Mutations in a minibinder against beta-hydroxyacyl-ACP dehydratase

The target is a bacterial beta-hydroxyacyl-ACP dehydratase. The structures and binding effects described here all come from computer prediction, not from laboratory measurement.

Target sequence: MNEAHETLLRRYRKKPIADIESLKERGSFAKLEYGRDAIERIIPHRAPFLLVDSLQGVDLTENEELIFGSRYIDPAEPLFAGHFPGHPVYPGSLQLEMGGQLGLCLTYFVVNKRTDIAPGAKPVSVLVTKVLGAMFLDQLLPGKTAQMIAKRLEYDGTFGTVLSQIISDGKICSVSIAEVMFLDE

Starting binder, a minibinder of 89 residues: GSFFFFSAEIFKDQGEYFSEYAEEHGIENYPGLSDFMEEVMELIAEGNFEEALKLVEEFREKVKEEASEEKKEDLLELVQFAENFVYNL

Backbone model:
């Protein structure tokens, strides 16, 4: 992980990447009202491993592209029996997966240069290849709705990086940077 | 992904966060804090989560009983960050 990424992790463990209410007036911003059925048209994940419930907004400002989403943390998920008995907490590793899936959603809008999901949409051919850094700062609890933010950082034609945050009750639960690889068709 | 894909980088990042927080708040020289942070991270790396949480609770109680009012809140917050890290794993 390079120094720029370390700086971003230090910054965004303390504050949200962006506030959706502050972006609504931008011409580059679009409010989204997409649920799981629409998300399944732009990423390959499916229940029970589809970890994004809704897309709430996207901003396509060049080199500052970002997206907002959410996920309800259902207390009935079987994982809570084992993580941990007597103290249910949504695992940090699954928070990283949430951020990665949201990042793939962002990639669809960026690659296709649009703020809506087209009728014939198909997933962008992109893989999350590794976690470059992460911090786990607070507990994401069952019964809460996670707010999620993903921001595109870098792109060199083959590899890109995505900064993600998972937020609950105004507290940053995790922040991470992941590498993605673009697959040519 | 799963937890076993976490790299030594994530543990390093979390350890650096603890040290940076302590320095920013002027608590880095509190007796036993450095040993606490090192020991809890070592226990987590060994998969000894129950022992890590026991150490967290023991250190929390030490801070509640011994720390000055000026430093107590920041020390307890750092202890809480350690607990939060364990429960995310």
């Amino acid at each position: 992980m390079n120094e720029a990424h370390e700086t971003l992790l230090r910054r965004y463990r303390k504050k949200p990447i962006a506030d959706i209410e502050s972006l609504k007036e931008r011409g580059s911003f679009a409010k989204l009202e997409y649920g799981r059925d629409a998300i399944e048209r732009i990423i390959p994940h499916r229940a029970p491993f589809l970890l994004v419930d809704s897309l709430q907004g996207v901003d396509l400002t060049e080199n500052e592209e970002l997206i907002f989403g959410s996920r309800y943390i259902d207390p009935a998920e079987p994982l809570f029996a084992g993580h941990f008995p007597g103290h249910p907490v949504y695992p940090g590793s699954l928070q990283l997966e949430m951020g990665g899936q949201l990042g793939l959603c962002l990639t669809y809008f960026v690659v296709n240069k649009r703020t809506d999901i087209a009728p014939g949409a198909k997933p962008v051919s992109v893989l999350v290849t590794k976690v470059l850094g992460a911090m786990f700062l607070d507990q994401l609890l069952p019964g809460k709705t996670a707010q999620m933010i993903a921001k595109r950082l870098e792109y060199d034609g083959t590899f890109g990086t995505v900064l993600s945050q998972i937020i609950s009750d105004g507290k940053i639960c995790s922040v991470s940077i992941a590498e993605v690889m673009f697959l040519d068709e | 992904g799963s937890f076993f894909f976490f790299s030594a980088e994530i543990f390093k990042d979390q350890g650096e966060y603890f040290s940076e927080y302590a320095e920013e708040h002027g608590i880095e020289n509190y007796p036993g804090l450095s040993d606490f942070m090192e020991e809890v991270m070592e226990l987590i790396a060994e998969g000894n989560f129950e022992e890590a949480l026991k150490l967290v609770e023991e250190f929390r109680e030490k801070v509640k009983e011994e720390a000055s009012e000026e430093k107590k809140e920041d020390l307890l917050e750092l202890v809480q960050f350690a607990e939060n890290f364990v429960y995310n794993l």

What does Tyr87→Gln do to the binder's predicted affinity for the target? It lowers it, so the starting design remains the parent, the best design so far. Tyr87 sits on the binder's last helix, where its ring packs against the target's Phe84, His87, Val89 and Gln139, all in loops. Gln87 gains a hydrogen bond to the target's His87 and still touches Val89 and Gln139, but it loses Phe84. A likely reason is that a polar, non-aromatic chain is a poorer partner for this largely greasy, ring-lined patch.

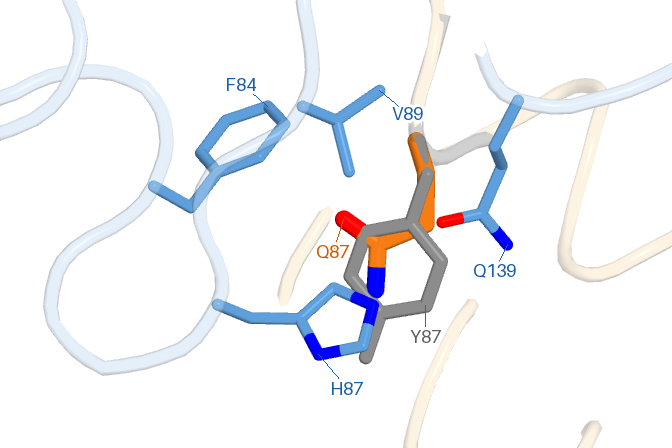
Close-up of Tyr87→Gln, with the old side chain in gray, the new one in orange and the target's Phe84, His87, Val89 and Gln139 in blue. The close-ups each come from a single predicted structure, whose polar contacts are dashed; the text follows the consensus of the predictions, so the two can differ.

Does the trio Glu20→Asp, Phe49→Leu and Leu89→Thr sacrifice predicted binding strength? No, strength is about preserved, and the parent stays as it was. On the first helix, Glu20 forms salt bridges with the target's Arg10 and Arg13, and the shorter Asp20 keeps both. Leu49, on the third helix, still packs on the target's Phe84, as Phe49 does. At the chain's end, Leu89 packs on the target's Phe136, whereas Thr89 only grazes His83 and Phe84. The preserved charge pairing probably helps hold the result level.

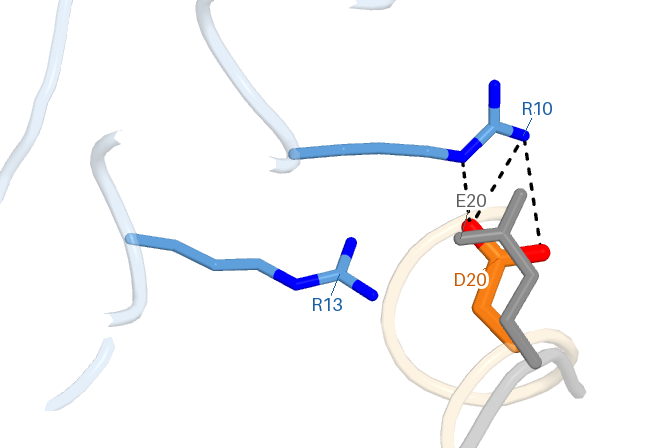
Close-up of Glu20→Asp, with the target's Arg10 and Arg13 drawn.

How would Glu9→Phe, Tyr87→Ala and Asn88→Glu together change the predicted interaction with the target? They would weaken it severely, and the parent is kept. In the parent, Glu9 has only slight contact with the target's Met1 and Leu132, while Tyr87 packs on its loop patch. Asn88 does more: its side chain hydrogen-bonds to the target's Gln95 and to the backbone of Asp138, and its own backbone bonds with that of Gly92. The model cannot place the mutant reliably, so there are no new contacts to interpret, and the damage cannot be assigned to any one of the three.

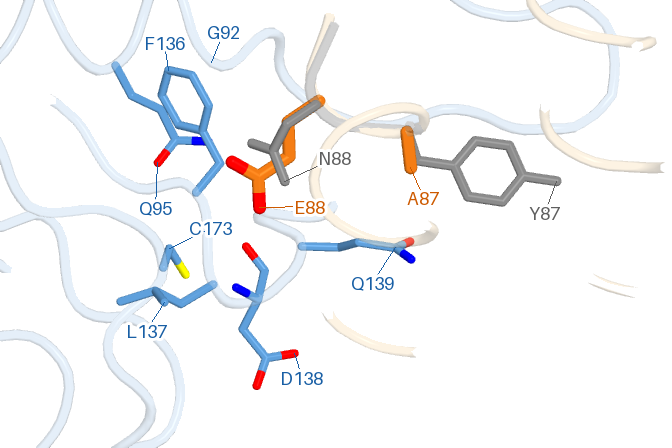
Close-up of Tyr87→Ala and Asn88→Glu, with the target's Gly92, Gln95, Phe136, Leu137, Asp138, Gln139 and Cys173 drawn.

What does Phe81→Lys do to the binder's predicted affinity? Nothing meaningful; affinity holds about steady, and the parent does not change. Phe81 lies on the last helix and makes only marginal contact with the target's Leu137. Lys81 makes no lasting contact at all, and the neighboring Asn84 stops packing on Leu137 too. With so little contact to lose at position 81, a small effect is unsurprising.

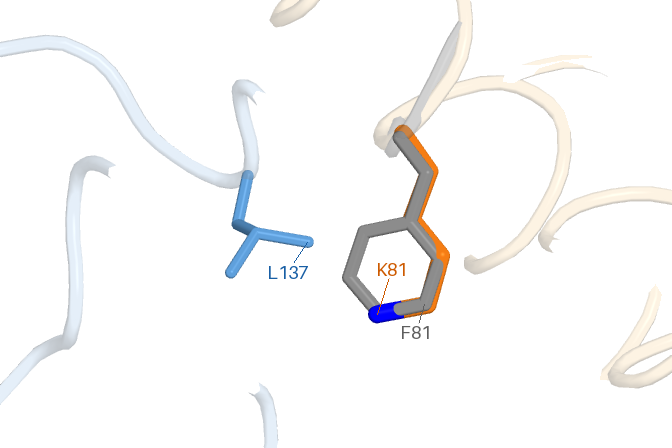
Close-up of Phe81→Lys, with the target's Leu137 drawn.

Does combining Phe3→Ile, Asp13→Lys and Glu16→Phe sacrifice predicted binding strength? No, strength is roughly preserved, though not improved, so the parent stands. Phe3 has a faint contact with the target's Ser93, which Ile3 gives up. On the first helix, Asp13 packs on the target's Met135; Lys13 turns instead to Met1 and forms a salt bridge with Glu6. Glu16 sits near that same Glu6, like charge beside like charge, and Phe16 removes the clash without finding a steady partner. Gains and losses may cancel here, but the set does not separate them.

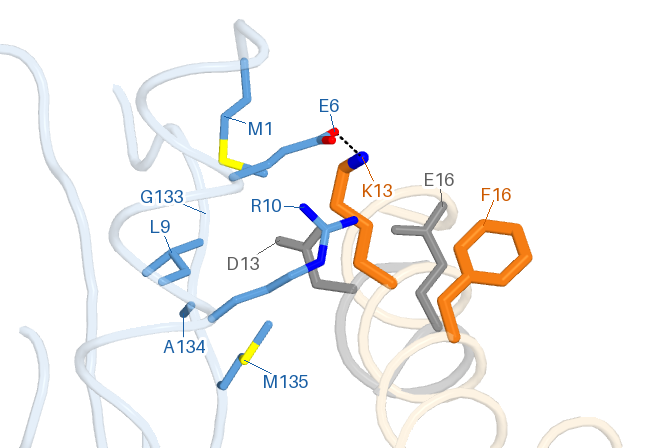
Close-up of Asp13→Lys and Glu16→Phe, with the target's Met1, Glu6, Leu9, Arg10, Gly133, Ala134 and Met135 drawn.

How would Glu20→Ser change the predicted interaction with the target? It likely wouldn't change it much, and the parent carries on. Glu20's salt bridges with the target's Arg10 and Arg13 disappear, leaving Ser20 with a single hydrogen bond to Arg13. Meanwhile the binder's Glu24, which already pairs with the target's Lys14, picks up a salt bridge with Arg13. That second acidic residue may compensate for the lost charge.

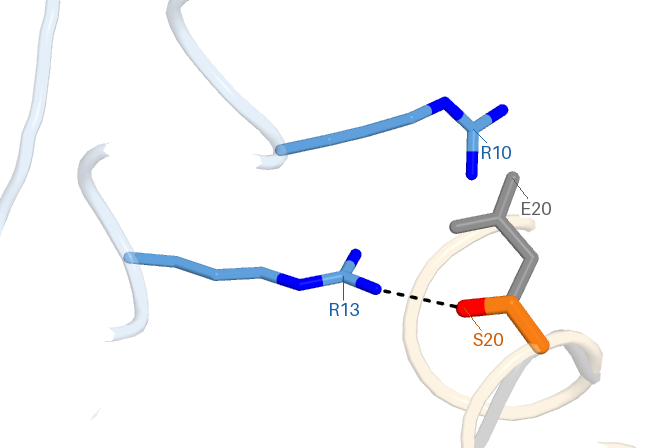
Close-up of Glu20→Ser, with the target's Arg10 and Arg13 drawn.

What do Tyr17→Phe, Glu61→Gln and Leu89→Val do to the binder's predicted affinity? They raise it, and this triple mutant becomes the new parent. Tyr17, on the first helix, packs on the target's Arg13 and Leu137; Phe17 keeps both and adds Met135. Residue 61 touches nothing on the target before or after. Val89 gives up Leu89's packing on the target's Phe136 for a glancing contact with His83 and Phe84. Glu24 also gains a salt bridge with Arg13. Phe17's less polar ring may suit Met135 and Leu137, but the three mutations arrive together and none can claim the gain.

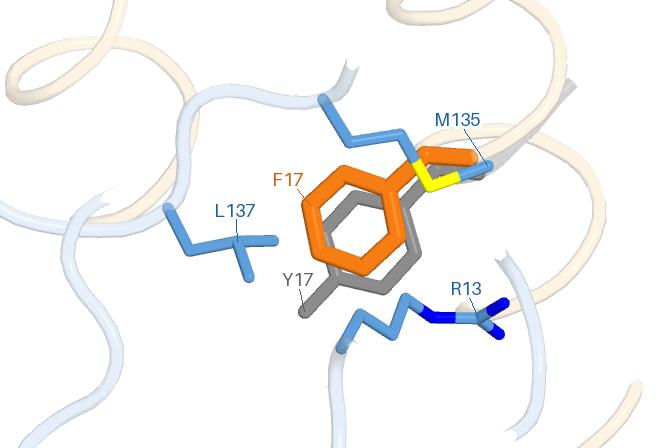
Close-up of Tyr17→Phe, with the target's Arg13, Met135 and Leu137 drawn.

Does Gly1→Ser sacrifice predicted binding strength? No, strength is about preserved, and the parent is unchanged. Gly1, at the loose start of the chain, has no steady contact with the target. Ser1 just brushes His45 and Leu127. Such slight contact at a chain end gives little reason to expect a shift.

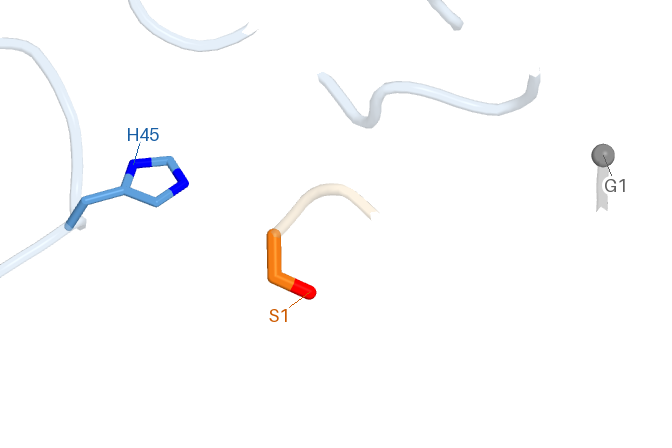
Close-up of Gly1→Ser, with the old binder laid onto the new pose and the target's His45 drawn.

How would Gln14→Ser, Phe17→Trp and Tyr87→Leu together change the predicted interaction? They would weaken it drastically, so the parent is retained. The side chain of Gln14 hydrogen-bonds to the backbone of the target's Phe136; Ser14 loses that bond and merely skims Met135. Trp17 keeps Arg13 and Met135 but drops Leu137. Leu87 still packs on the target's His87, Val89 and Gln139, but no longer on Phe84. Glu24's salt bridge with Arg13 goes as well. Leu87 is greasy but has no aromatic ring, which may contribute, yet the three changes cannot be ranked.

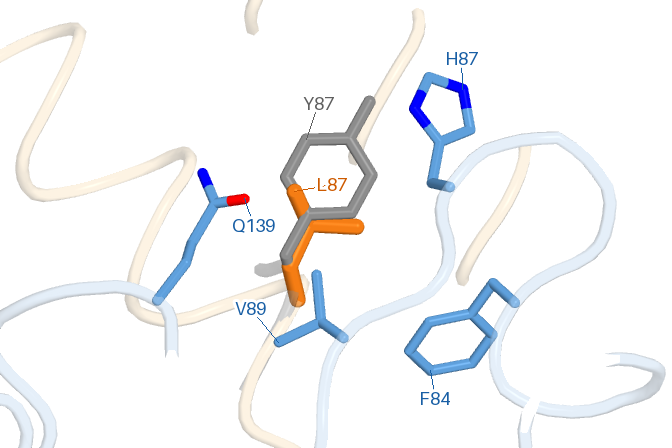
Close-up of Tyr87→Leu, with the target's Phe84, His87, Val89 and Gln139 drawn.

What does Asp13→Asn do to the binder's predicted affinity? It raises it, and the single mutant becomes the new parent. In the previous parent, the side chain of Asp13 hydrogen-bonds to the backbone of the target's Ala134, in a strand. Asn13 makes the same bond and also packs on Met135. A plausible reading is that a neutral side chain suits the spot beside Met135 better than a charged one, while keeping the polar link.

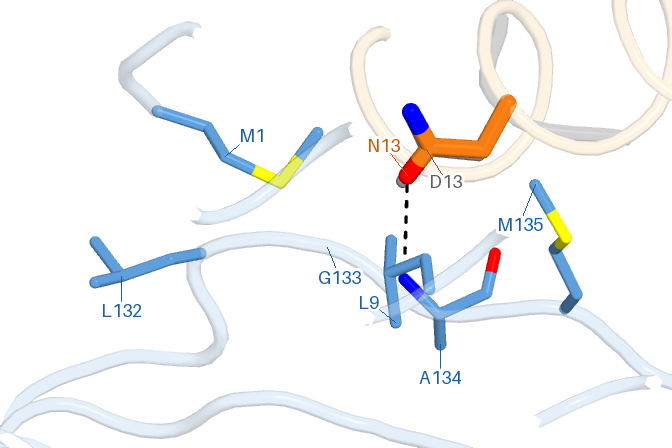
Close-up of Asp13→Asn, with the target's Met1, Leu9, Leu132, Gly133, Ala134 and Met135 drawn.

Does Asn88→Met sacrifice predicted binding strength? Yes, a great deal of it, and the parent stays. The backbone bond between residue 88 and the target's Gly92 survives, and Met88 packs on Phe136, Asp138 and Gln139. What vanishes are the side chain's hydrogen bonds to Gln95 and to the backbone of Asp138. Methionine's nonpolar side chain cannot replace them, which probably explains much of the loss. Because this mutation stands alone, the drop belongs to position 88.

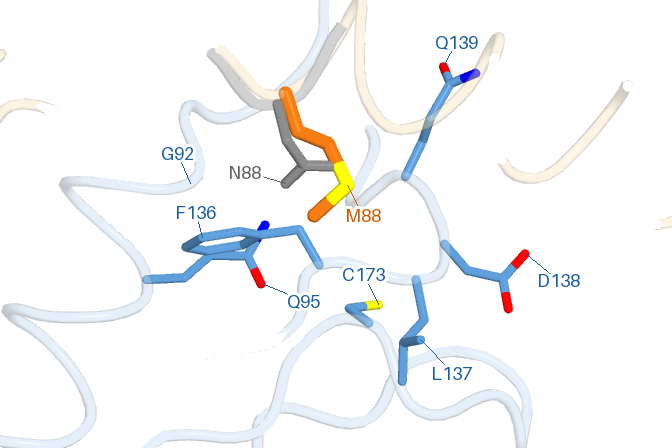
Close-up of Asn88→Met, with the target's Gly92, Gln95, Phe136, Leu137, Asp138, Gln139 and Cys173 drawn.

How would Phe6→Met, Tyr87→Val and Asn88→Gln together change the predicted interaction? They would weaken it greatly, and the parent is kept. Phe6, in the loop before the first helix, packs on the target's Gly92, Ser93 and Phe136; Met6 finds no steady contact. Val87 loses Phe84 but keeps His87, Val89 and Gln139. Gln88 preserves every hydrogen bond that Asn88 makes, yet no longer packs on Gly92 and Phe136. The shared loss of packing is a reasonable suspect, though no single mutation can be blamed.

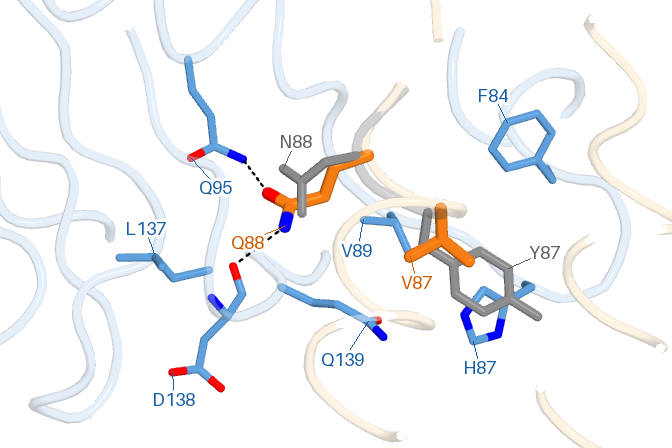
Close-up of Tyr87→Val and Asn88→Gln, with the target's Phe84, His87, Val89, Gln95, Leu137, Asp138 and Gln139 drawn.

What does Glu16→Asp do to the binder's predicted affinity? Nothing meaningful; affinity holds about steady, and the parent remains. In this parent, Glu16 has no steady contact with the target, and neither does Asp16. The charge is the same and only the length differs, so a flat result is easy to accept.

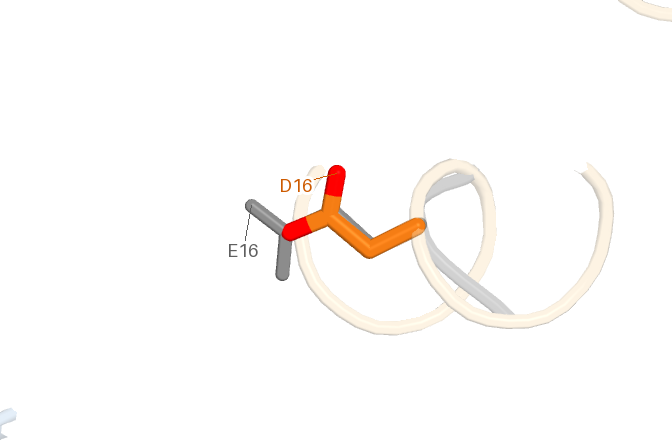
Close-up of Glu16→Asp, with no target residue close enough to be drawn.

Does Glu20→Asp, now on its own, sacrifice predicted binding strength? No, strength is about preserved, and the parent does not change. This time Asp20 barely reaches the target's Arg10 and Arg13, and Glu20's salt bridges with them are lost. The contacts alone do not explain why so little changes; perhaps these charge pairs add only modestly to the predicted binding.

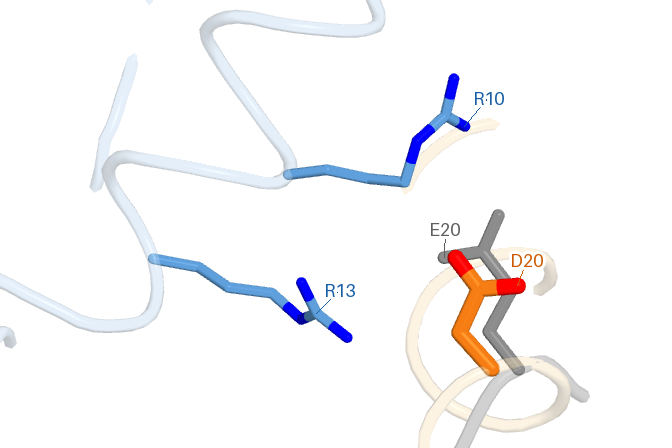
Close-up of Glu20→Asp, with the target's Arg10 and Arg13 drawn.

How would Phe5→Asn, Glu9→Gln and Glu16→Asp together change the predicted interaction? They would strengthen it, and the triple mutant becomes the new parent. Residues 5 and 16 have no steady contact with the target, before or after. Glu9 sits near the target's Glu6, an unfavorable meeting of like charges; the neutral Gln9 instead lightly touches Met1, Leu132 and Gly133. Phe81 also comes to pack on Leu137. Easing the repulsion at position 9 is a sensible partial explanation. Glu16→Asp alone is neutral, but the contribution of Phe5→Asn remains untested.

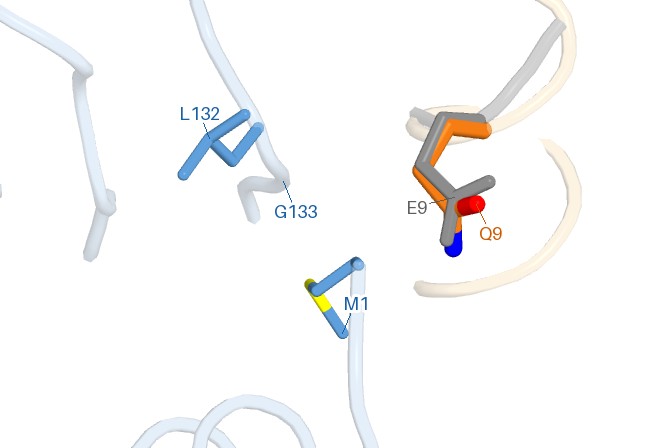
Close-up of Glu9→Gln, with the target's Met1, Leu132 and Gly133 drawn.

This last parent is the best design overall, predicted to bind far better than the starting one. It carries Phe5→Asn, Glu9→Gln, Asp13→Asn, Glu16→Asp, Tyr17→Phe, Glu61→Gln and Leu89→Val.

Final binder: GSFFNFSAQIFKNQGDFFSEYAEEHGIENYPGLSDFMEEVMELIAEGNFEEALKLVEEFRQKVKEEASEEKKEDLLELVQFAENFVYNV

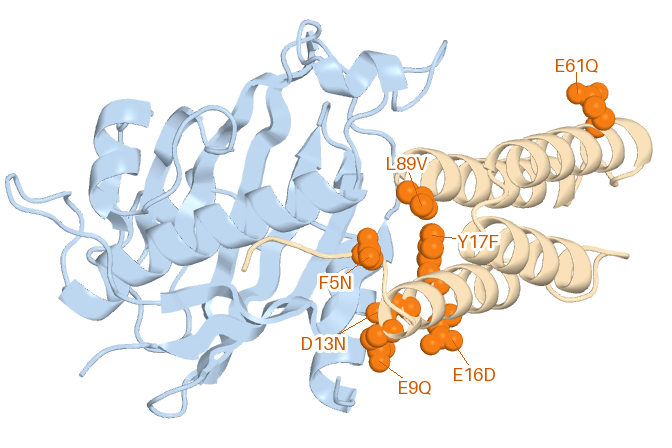
The whole final complex, with the target in pale blue, the binder in pale orange and the side chains that differ from the start as orange spheres.

What does this target want from a binder? The predictions favor keeping Asn88, whose side chain is small and polar: Met alone is very costly, and Glu and Gln appear only in groups that fail badly. They also favor an aromatic Tyr87 against Phe84, His87 and Val89. Gln there is worse by itself, while Ala, Leu and Val occur only in badly weakened combinations. Phe6 and Gln14 look worth keeping, for packing and for a backbone hydrogen bond respectively, though each is tested only in company.

On the first helix, a neutral polar Asn13 is favored over Asp beside Ala134 and Met135. Phe17 and Gln9 belong to improved groups, so their individual value is likely but unproven. Acidic residues facing Arg10, Arg13 and Lys14 make sensible partners, yet position 20 tolerates Asp or Ser with little predicted change. Avoid placing negative charge near the target's Glu6 without need, and avoid trading the polar contacts of Asn88 for grease. Positions with little or no contact, such as 1 and 16, offer little to gain in these predictions. Ile10, Asn84 and Phe85 also touch the target in the final model, but no mutation tests them.